# A minibinder at the surface of an FCP1 homology domain

A phenylalanine in a surface loop marked the binding site on this bacterial FCP1 homology domain-containing protein. With its aromatic neighbors it formed a hydrophobic patch, set among acidic and basic side chains.

Target sequence: MNKKLLILDLDETLIFATKKQLAHEADFCFFTYHVYLRPHVREFLAFCLEHFDCAVWTSASESYAAVIVKHLFGEEPPLKFVWARQRCTRVFDPEYQDFEWVKDLNKVRQRGYLLEQVIMLDDTPRKLRRNYGNLVRMNMFEGDTQDHELKLAMAYLQELKHAENIRAVEKRGWRTRFLEADGKAIFG

Starting binder, 67 residues: QFTEAEVEALLQAGDELFRLLGADLFADGAVPPSSPFAPLLALFSRAMDIERDQDRRRYYRRRRRRR

In silico complex, binder last:
């Protein structure tokens, strides 16, 4: 059986890029941005690459994505693809009278992937509004050094890797099963 | 001030430059002041700032709290 495809967002999911340096030193810089890696990201990415076929999809520019990916994965990223803004669909939202960049997984299906075997990690659910059934919603990362979201995500992905149909799994509220009553991760 | 169309054009131009020249445009995550591309990349950086600020405003507007 082929590995499932795991598609990763970048900003506020794996890294936080900010113009104003936080209380601690950034992991690297890009233009005027101080970039912070989410806690446990190295362990998390090693886990993902071992258990899944991995890809990146961001609504950011292609050059920004390439720089972040290089820092996360090295010079030859072991990724099925790295998609940026030009792969998103610009959709008008009449409720807010504004446009949104949507990650329409029909484009992933057109690459030959079965959407029942696709997992998408993203902190912004509206970007997946055409494919909510594939979304594992991540809490937004903004530089908290005590963030444990990626450890919780690894535990949940261990379960999802064996699901017959990702789109049939209820994923809302997924993290509560891995938390203690005080909000700390059971695993750490 | 840049319009939305100008922001998108600048982002695309920066991506085209990156596709042609690669990561060597940058030195340790910054544009060398001596680079012949420094003025264009400064405009690209401003376009990124505008787009990212708009994206965050959209996010928080859609999460708005009742008051």
């Amino acid at each position: 059986m082929n590995k499932k495809l795991l598609i990763l967002d970048l900003d506020e999911t794996l890294i936080f890029a900010t113009k104003k340096q936080l209380a601690h030193e950034a992991d690297f810089c890009f233009f005027t941005y101080h970039v912070y890696l989410r806690p446990h990201v190295r362990e998390f990415l090693a886990f993902c690459l071992e258990h899944f076929d991995c890809a990146v999809w961001t609504s950011a520019s292609e050059s920004y994505a390439a720089v972040i990916v290089k820092h996360l994965f090295g010079e030859e990223p072991p990724l099925k693809f790295v998609w940026a803004r030009q792969r998103c669909t610009r959709v008008f939202d009449p409720e807010y009278q504004d446009f949104e960049w949507v990650k329409d997984l029909n484009k992933v299906r057109q690459r030959g992937y079965l959407l029942e075997q696709v997992i998408m990690l993203d902190d912004t659910p509206r970007k997946l509004r055409r494919n909510y059934g594939n979304l594992v919603r991540m809490n937004m990362f903004e530089g908290d050094t005590q963030d444990h979201e990626l450890k919780l995500a690894m535990a949940y992905l261990q379960e999802l890797k064996h699901a017959e149909n990702i789109r049939a799994v209820e994923k809302r509220g997924w993290r509560t099963r891995f938390l203690e009553a005080d909000g700390k991760a059971i695993f750490g | 001030q840049f319009t939305e169309a100008e922001v998108e054009a600048l982002l695309q131009a920066g991506d085209e430059l990156f596709r042609l020249l690669g990561a060597d445009l940058f030195a340790d995550g910054a544009v060398p002041p001596s680079s012949p591309f420094a003025p264009l990349l400064a405009l690209f950086s401003r376009a990124m700032d505008i787009e990212r600020d708009q994206d965050r405003r959209r996010y928080y507007r859609r999460r708005r709290r009742r008051r």

That phenylalanine was the target's Phe31, and the starting binder surrounded it with a loop and part of its second helix. The rest of that helix extended toward the target's Tyr96 and Met140, while the first helix lay beside target residues Glu62, Ser63 and Arg85. All structures and changes in binding described here were computed, and none was measured.

## 1. R63Y

Replacing the binder's Arg63 with tyrosine gave a predicted gain and was carried forward. The arginine, at the end of the second helix, had no steady partner. Tyr63 rested against the target's Pro125 and Arg126 and hydrogen-bonded to the Arg126 backbone. A neutral ring probably suited this proline and its basic neighbor better than another positive charge.

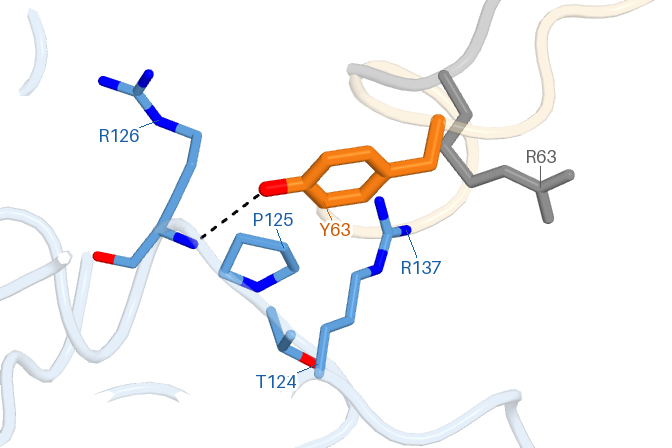
R63Y beside Pro125, Arg126 and Arg137, with the old side chain in gray, the new one in orange and target residues in blue. Only one of the repeated predictions is pictured each time, with dashes for its possible hydrogen bonds; the discussion ignores those that don't recur across predictions.

## 2. L41M

The L41M variant was disfavored by the calculation and set aside. Both leucine and methionine touched the target's Phe31 from the second helix. With methionine, however, binder Phe44 and Gly29 lost their contacts with Phe31, and binder Phe26 left target Phe30, although new contacts appeared farther along the helix. Branched leucine may have organized the aromatic cluster better.

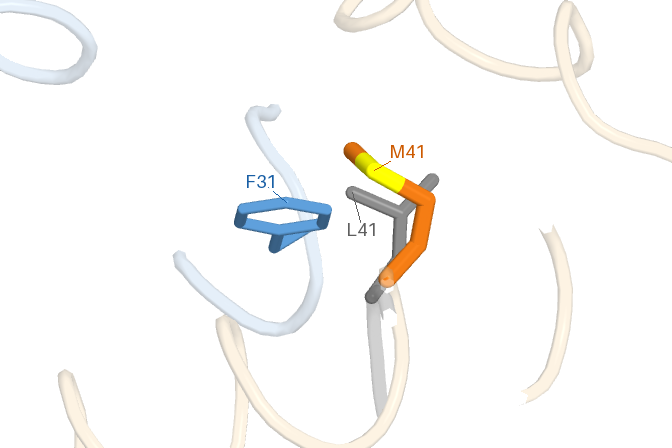
L41M next to the target's Phe31.

## 3. L41M and R52F

Combining L41M with R52F produced a large predicted loss, and the variant was dropped. Binder Arg52 had formed a salt bridge with target Asp11 and hydrogen bonds to target Tyr64 and the Ala17 backbone. The variant could not be placed reliably on the target, so no new contacts were available to explain the loss.

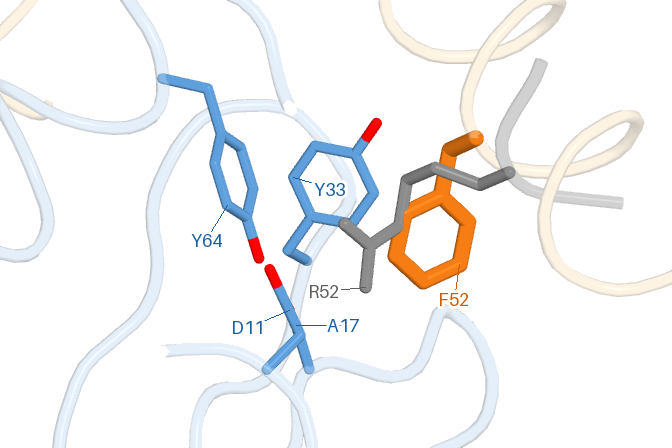
R52F with target residues Asp11, Ala17, Tyr33 and Tyr64.

## 4. S45D, R52F and Q54K

With S45D, R52F and Q54K, predicted affinity rose, and all three joined Tyr63 in the best design so far. Where binder Ser45 had only touched target Phe31, Asp45 added a salt bridge to target Lys19 and a hydrogen bond to Thr32. Binder Phe52 exchanged the arginine's polar bonds for packing against target Asp11, Tyr33 and Tyr64. Binder Lys54 paired with target Asp98, whereas glutamine had lacked a lasting contact.

Both new charges complemented the target, but no single replacement could take the credit. Phe52 was evidently acceptable in this company, with Leu41 intact.

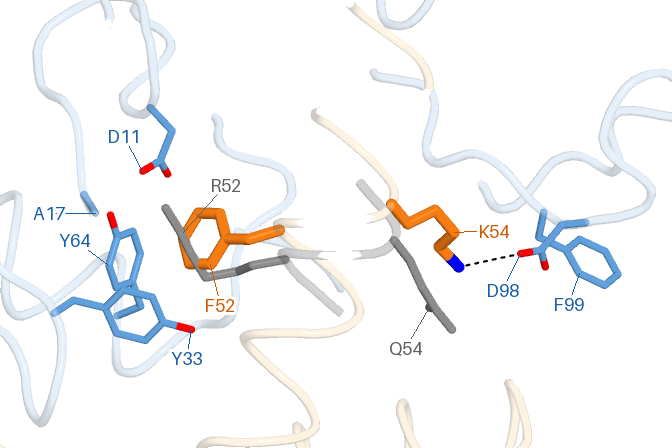
R52F and Q54K with target residues including Asp11, Tyr33, Tyr64 and Asp98.

## 5. L11D

L11D was predicted to diminish binding sharply, so leucine stayed. From the first helix, Leu11 had leaned against the target's Arg85. An aspartate might seem a natural partner for arginine, yet no dependable complex emerged. Binder Glu8 and Glu51 already paired with Arg85, and another acid may have crowded them while removing nonpolar contact.

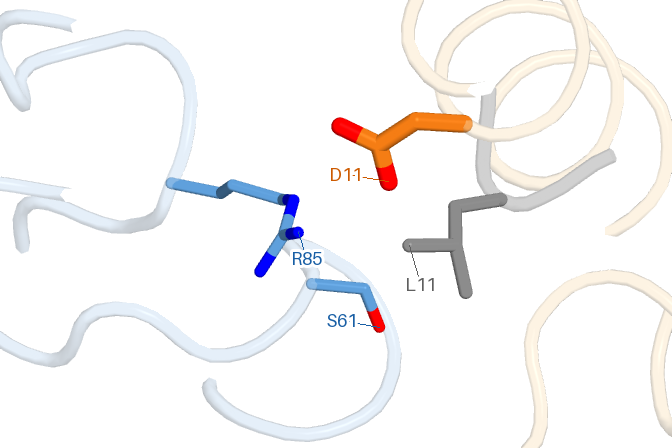
L11D laid onto the earlier design's pose, near target Ser61 and Arg85.

## 6. D45A, R61M and R62V

The variant carrying D45A, R61M and R62V was expected to be a much weaker binder and was discarded. Binder Asp45 had paired with target Lys19, both arginines had lain against target Tyr96, and binder Arg62 had bridged to target Asp93 and Glu100. The new binding geometry was uncertain. Neutral side chains could not preserve those salt bridges, a plausible cause, though their separate importance was unresolved.

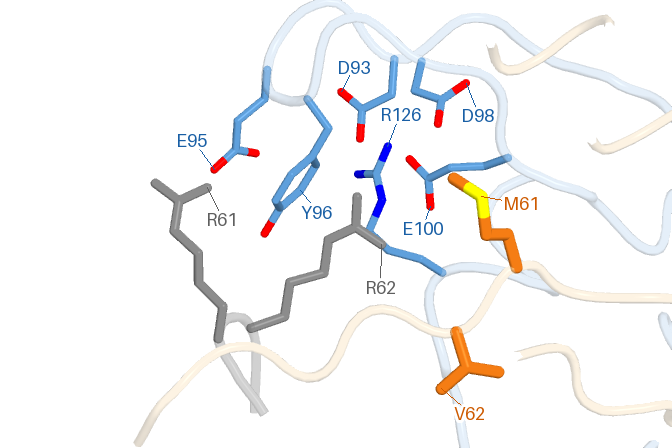
R62V and R61M laid onto the earlier design's pose, near target Asp93, Tyr96, Glu100 and Arg126.

## 7. Y63E

Predicted affinity fell steeply with Y63E, and the tyrosine was retained. In the best design so far, it touched the target's Pro125 and Arg137 and hydrogen-bonded to the Arg126 backbone. Glutamate traded these for a salt bridge to Arg137, and further ion pairs appeared elsewhere. The ring's fit and backbone bond seemed to matter more here than a charge of either sign.

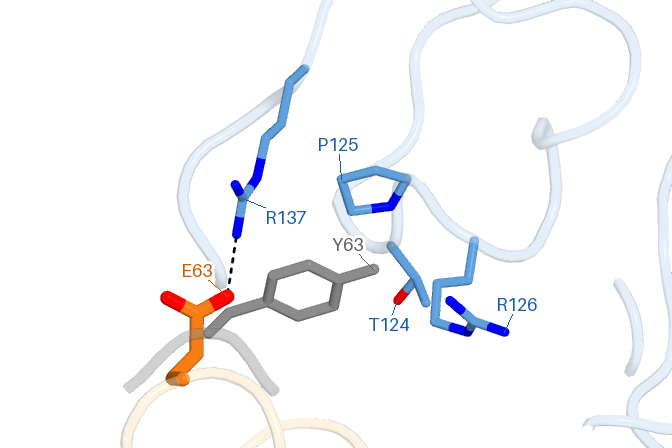
Y63E beside the target's Pro125, Arg126 and Arg137.

## 8. R56N

R56N was strongly disfavored by the calculation and was not kept. Binder Arg56 had reached from the second helix to form a salt bridge with target Glu12 and a hydrogen bond to the Ala17 backbone. Asparagine only grazed Glu12, probably lacking both the length and the charge for this role. Binder Phe26, Phe44 and Tyr63 also lost some packing.

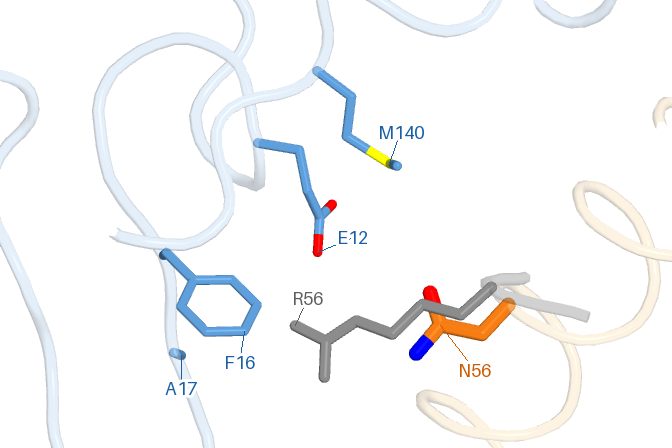
R56N with target residues Glu12, Phe16, Ala17 and Met140.

## 9. D45M, D55Y and Y60I

A large predicted loss followed D45M, D55Y and Y60I, and none was adopted. Methionine could not reproduce binder Asp45's polar bonds to target Lys19 and Thr32, nor isoleucine the hydrogen bond from binder Tyr60 to target Glu142. Binder Asp55 had only brushed the target's Ser59 and Lys127. Without a reliable arrangement for the variant, the loss could not be traced to one position.

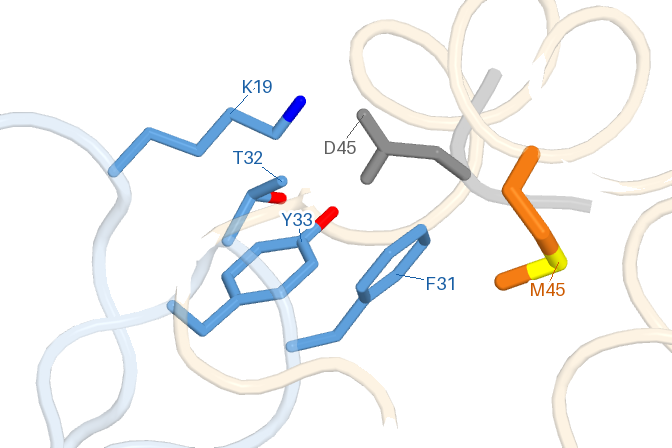
D45M laid onto the earlier design's pose, near target Lys19, Phe31, Thr32 and Tyr33.

## 10. F18R, L41Y and D49E

Together, F18R, L41Y and D49E were predicted to diminish binding greatly and were rejected. Binder Phe18 had covered target Ser63 and Ala66, whereas arginine touched only Ser63. Binder Tyr41 still met target Phe31. Binder Glu49 kept the salt bridge to target Lys19 but lost the aspartate's side-chain hydrogen bond to Tyr33. The backbone bond between binder Phe26 and target Phe31 also vanished, suggesting a shared disturbance around the aromatic patch.

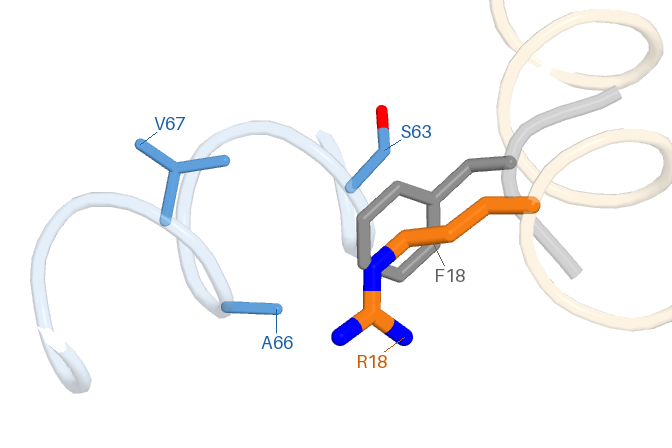
F18R beside the target's Ser63, Ala66 and Val67.

## 11. G14Y

The G14Y variant was expected to be a far weaker binder, and glycine remained. Gly14, in the first helix, had scarcely reached target Ser63, while tyrosine contacted the target's Phe30, Phe31 and Ser63. Meanwhile, binder Phe26 lost its contact with Phe30 and its backbone bond to Phe31, and binder Leu11 left target Arg85. The added ring apparently competed for space that was already well used.

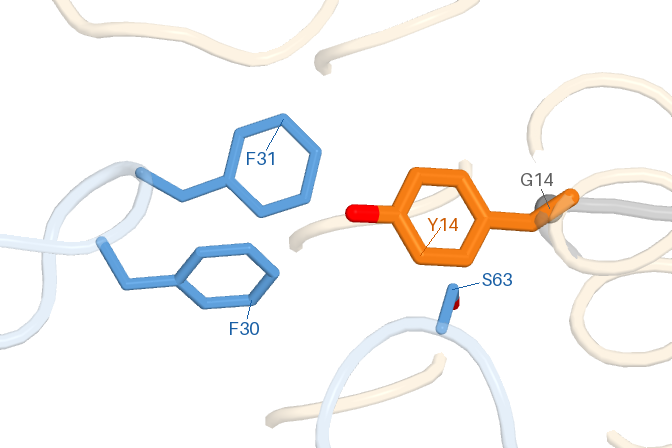
G14Y with target residues Phe30, Phe31 and Ser63.

## 12. F18L, D49F and R64P

Predicted affinity fell with F18L, D49F and R64P, leaving the best design so far unchanged. Binder Leu18 kept contact with target Ser63 but touched Phe31 instead of Ala66. Binder Phe49 lay against target Lys19 without the former salt bridge, and binder Pro64 gave up the arginine's pairing with target Glu142. Either the lost ion pairs or the altered packing could have contributed.

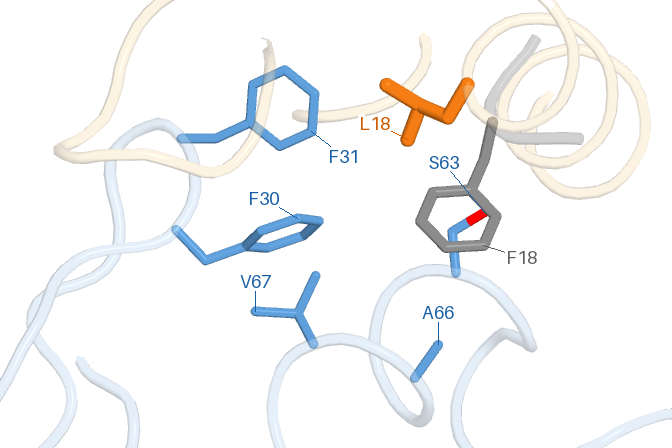
F18L among target residues including Phe31, Ser63 and Ala66.

## 13. D55Q and R58I

The pair D55Q and R58I brought a predicted loss and was left behind. Binder position 55 made only glancing contact in either form. Binder Arg58, however, had touched target Tyr96, paired with Asp98 and hydrogen-bonded to the Phe99 backbone, while isoleucine merely rested against Asp98. Losing those polar bonds was the likelier cause, although neither replacement was tried alone.

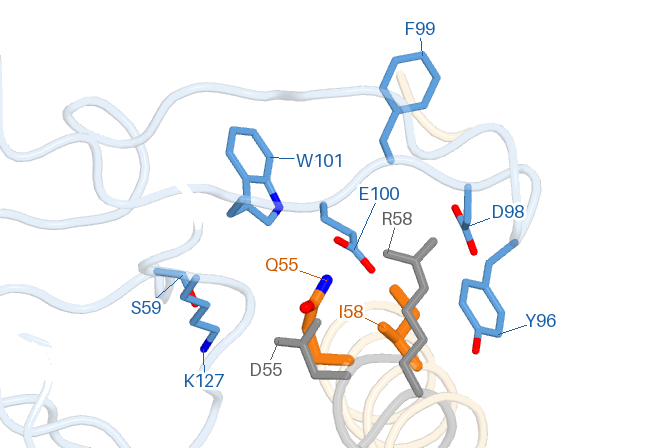
R58I and D55Q with target residues including Tyr96, Asp98, Phe99 and Trp101.

## 14. A5D

A5D left predicted affinity essentially unchanged and was not carried forward. Neither alanine nor aspartate at this first-helix position made a lasting contact with the target, so the added charge presumably had little to act on.

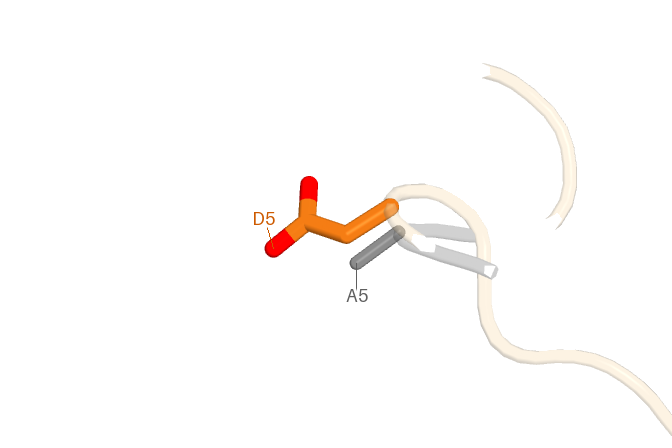
A5D, with no target residue close enough to be drawn.

## 15. D15Y

The calculation strongly disfavored D15Y, and aspartate was kept. Binder Asp15 had hydrogen-bonded to the backbone of target Glu62 and Ser63 and to the Ser63 side chain, despite Glu62's like charge. Tyrosine instead lay against target Ala66 and Val67. The binder shifted, and its Glu8 and Leu11 lost hold of target Arg85. The small carboxylate had probably fixed the position of the first helix.

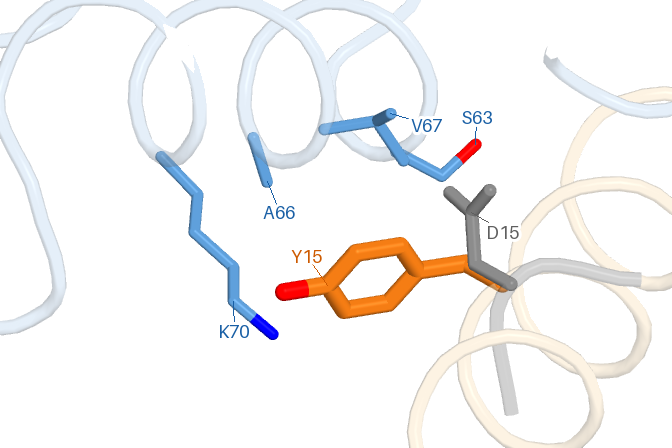
D15Y with the old binder laid onto the new pose, near target Ser63, Ala66, Val67 and Lys70.

## 16. D49I and R62A

With D49I and R62A, predicted affinity fell markedly, and both were discarded. Binder Asp49 had bonded to target Lys19 and Tyr33, and binder Arg62 to target Asp93 and Glu100. No trustworthy placement was found for the variant. Removing charged anchors from two distant parts of the second helix may have loosened it, though their effects could not be separated.

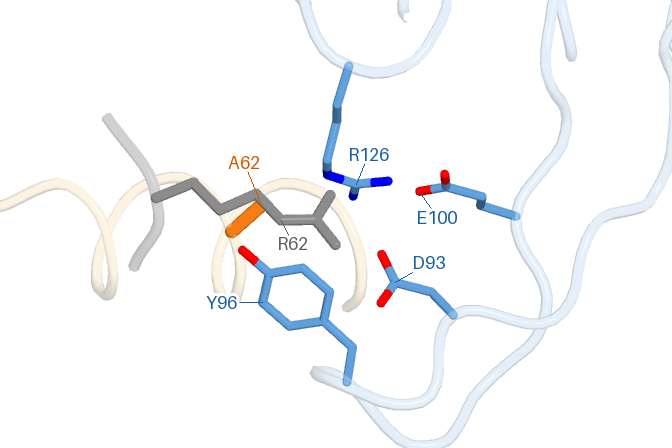
R62A with target residues Asp93, Tyr96, Glu100 and Arg126.

## 17. E4S and D28P

E4S and D28P were predicted to boost binding, and both were adopted. Binder Glu4 had paired with target Arg90 and touched Phe99, whereas serine hydrogen-bonded to target Asp98. In the binder's loop, Pro28 settled against target Cys29, where aspartate had found no steady partner. Less negative charge near Asp98 or a stiffer loop might each have helped.

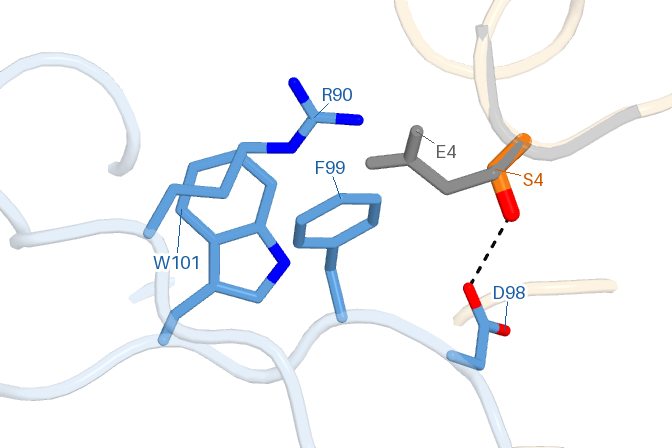
E4S near the target's Arg90, Asp98, Phe99 and Trp101.

## The resulting design and what the target wanted

The best design overall carried E4S, D28P, S45D, R52F, Q54K and R63Y. Its interface was modelled with confidence, and it was expected to be a far stronger binder than the starting design.

Final sequence: QFTSAEVEALLQAGDELFRLLGADLFAPGAVPPSSPFAPLLALFDRAMDIEFDKDRRRYYRRYRRRR

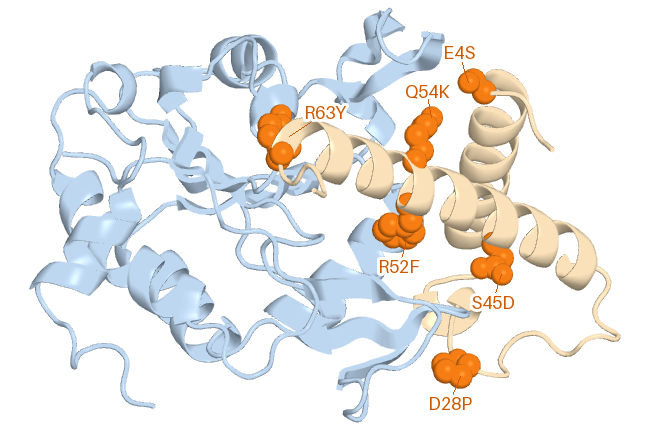
The whole final complex, with the target in pale blue, the binder in pale orange and side chains that differ from the start as orange spheres.

The predictions favored hydrophobic cover for the target's Phe30, Phe31, Tyr33 and Tyr64, supplied by binder Phe26, Leu41, Phe44, Met48 and Phe52. On the binder's first helix, they favored leucine at 11 against target Arg85, glycine over a bulky ring at 14, and aspartate at 15 to accept hydrogen bonds from target Glu62 and Ser63. At binder position 63, tyrosine against target Pro125 was preferred to either charged residue tried.

Along the second helix, the favored designs matched the target's charges: aspartates at binder positions 45 and 49 faced target Lys19, Arg56 faced target Glu12, and Lys54, Arg58 and Arg62 faced the target's acidic stretch from Asp93 to Glu100. Of these, only Arg56 was tested alone, and binder Ser4, Pro28 and Phe52 were likewise supported only in combinations. The predictions argued against stripping these charges, crowding the aromatic cluster, or giving up established packing for the prospect of a new salt bridge.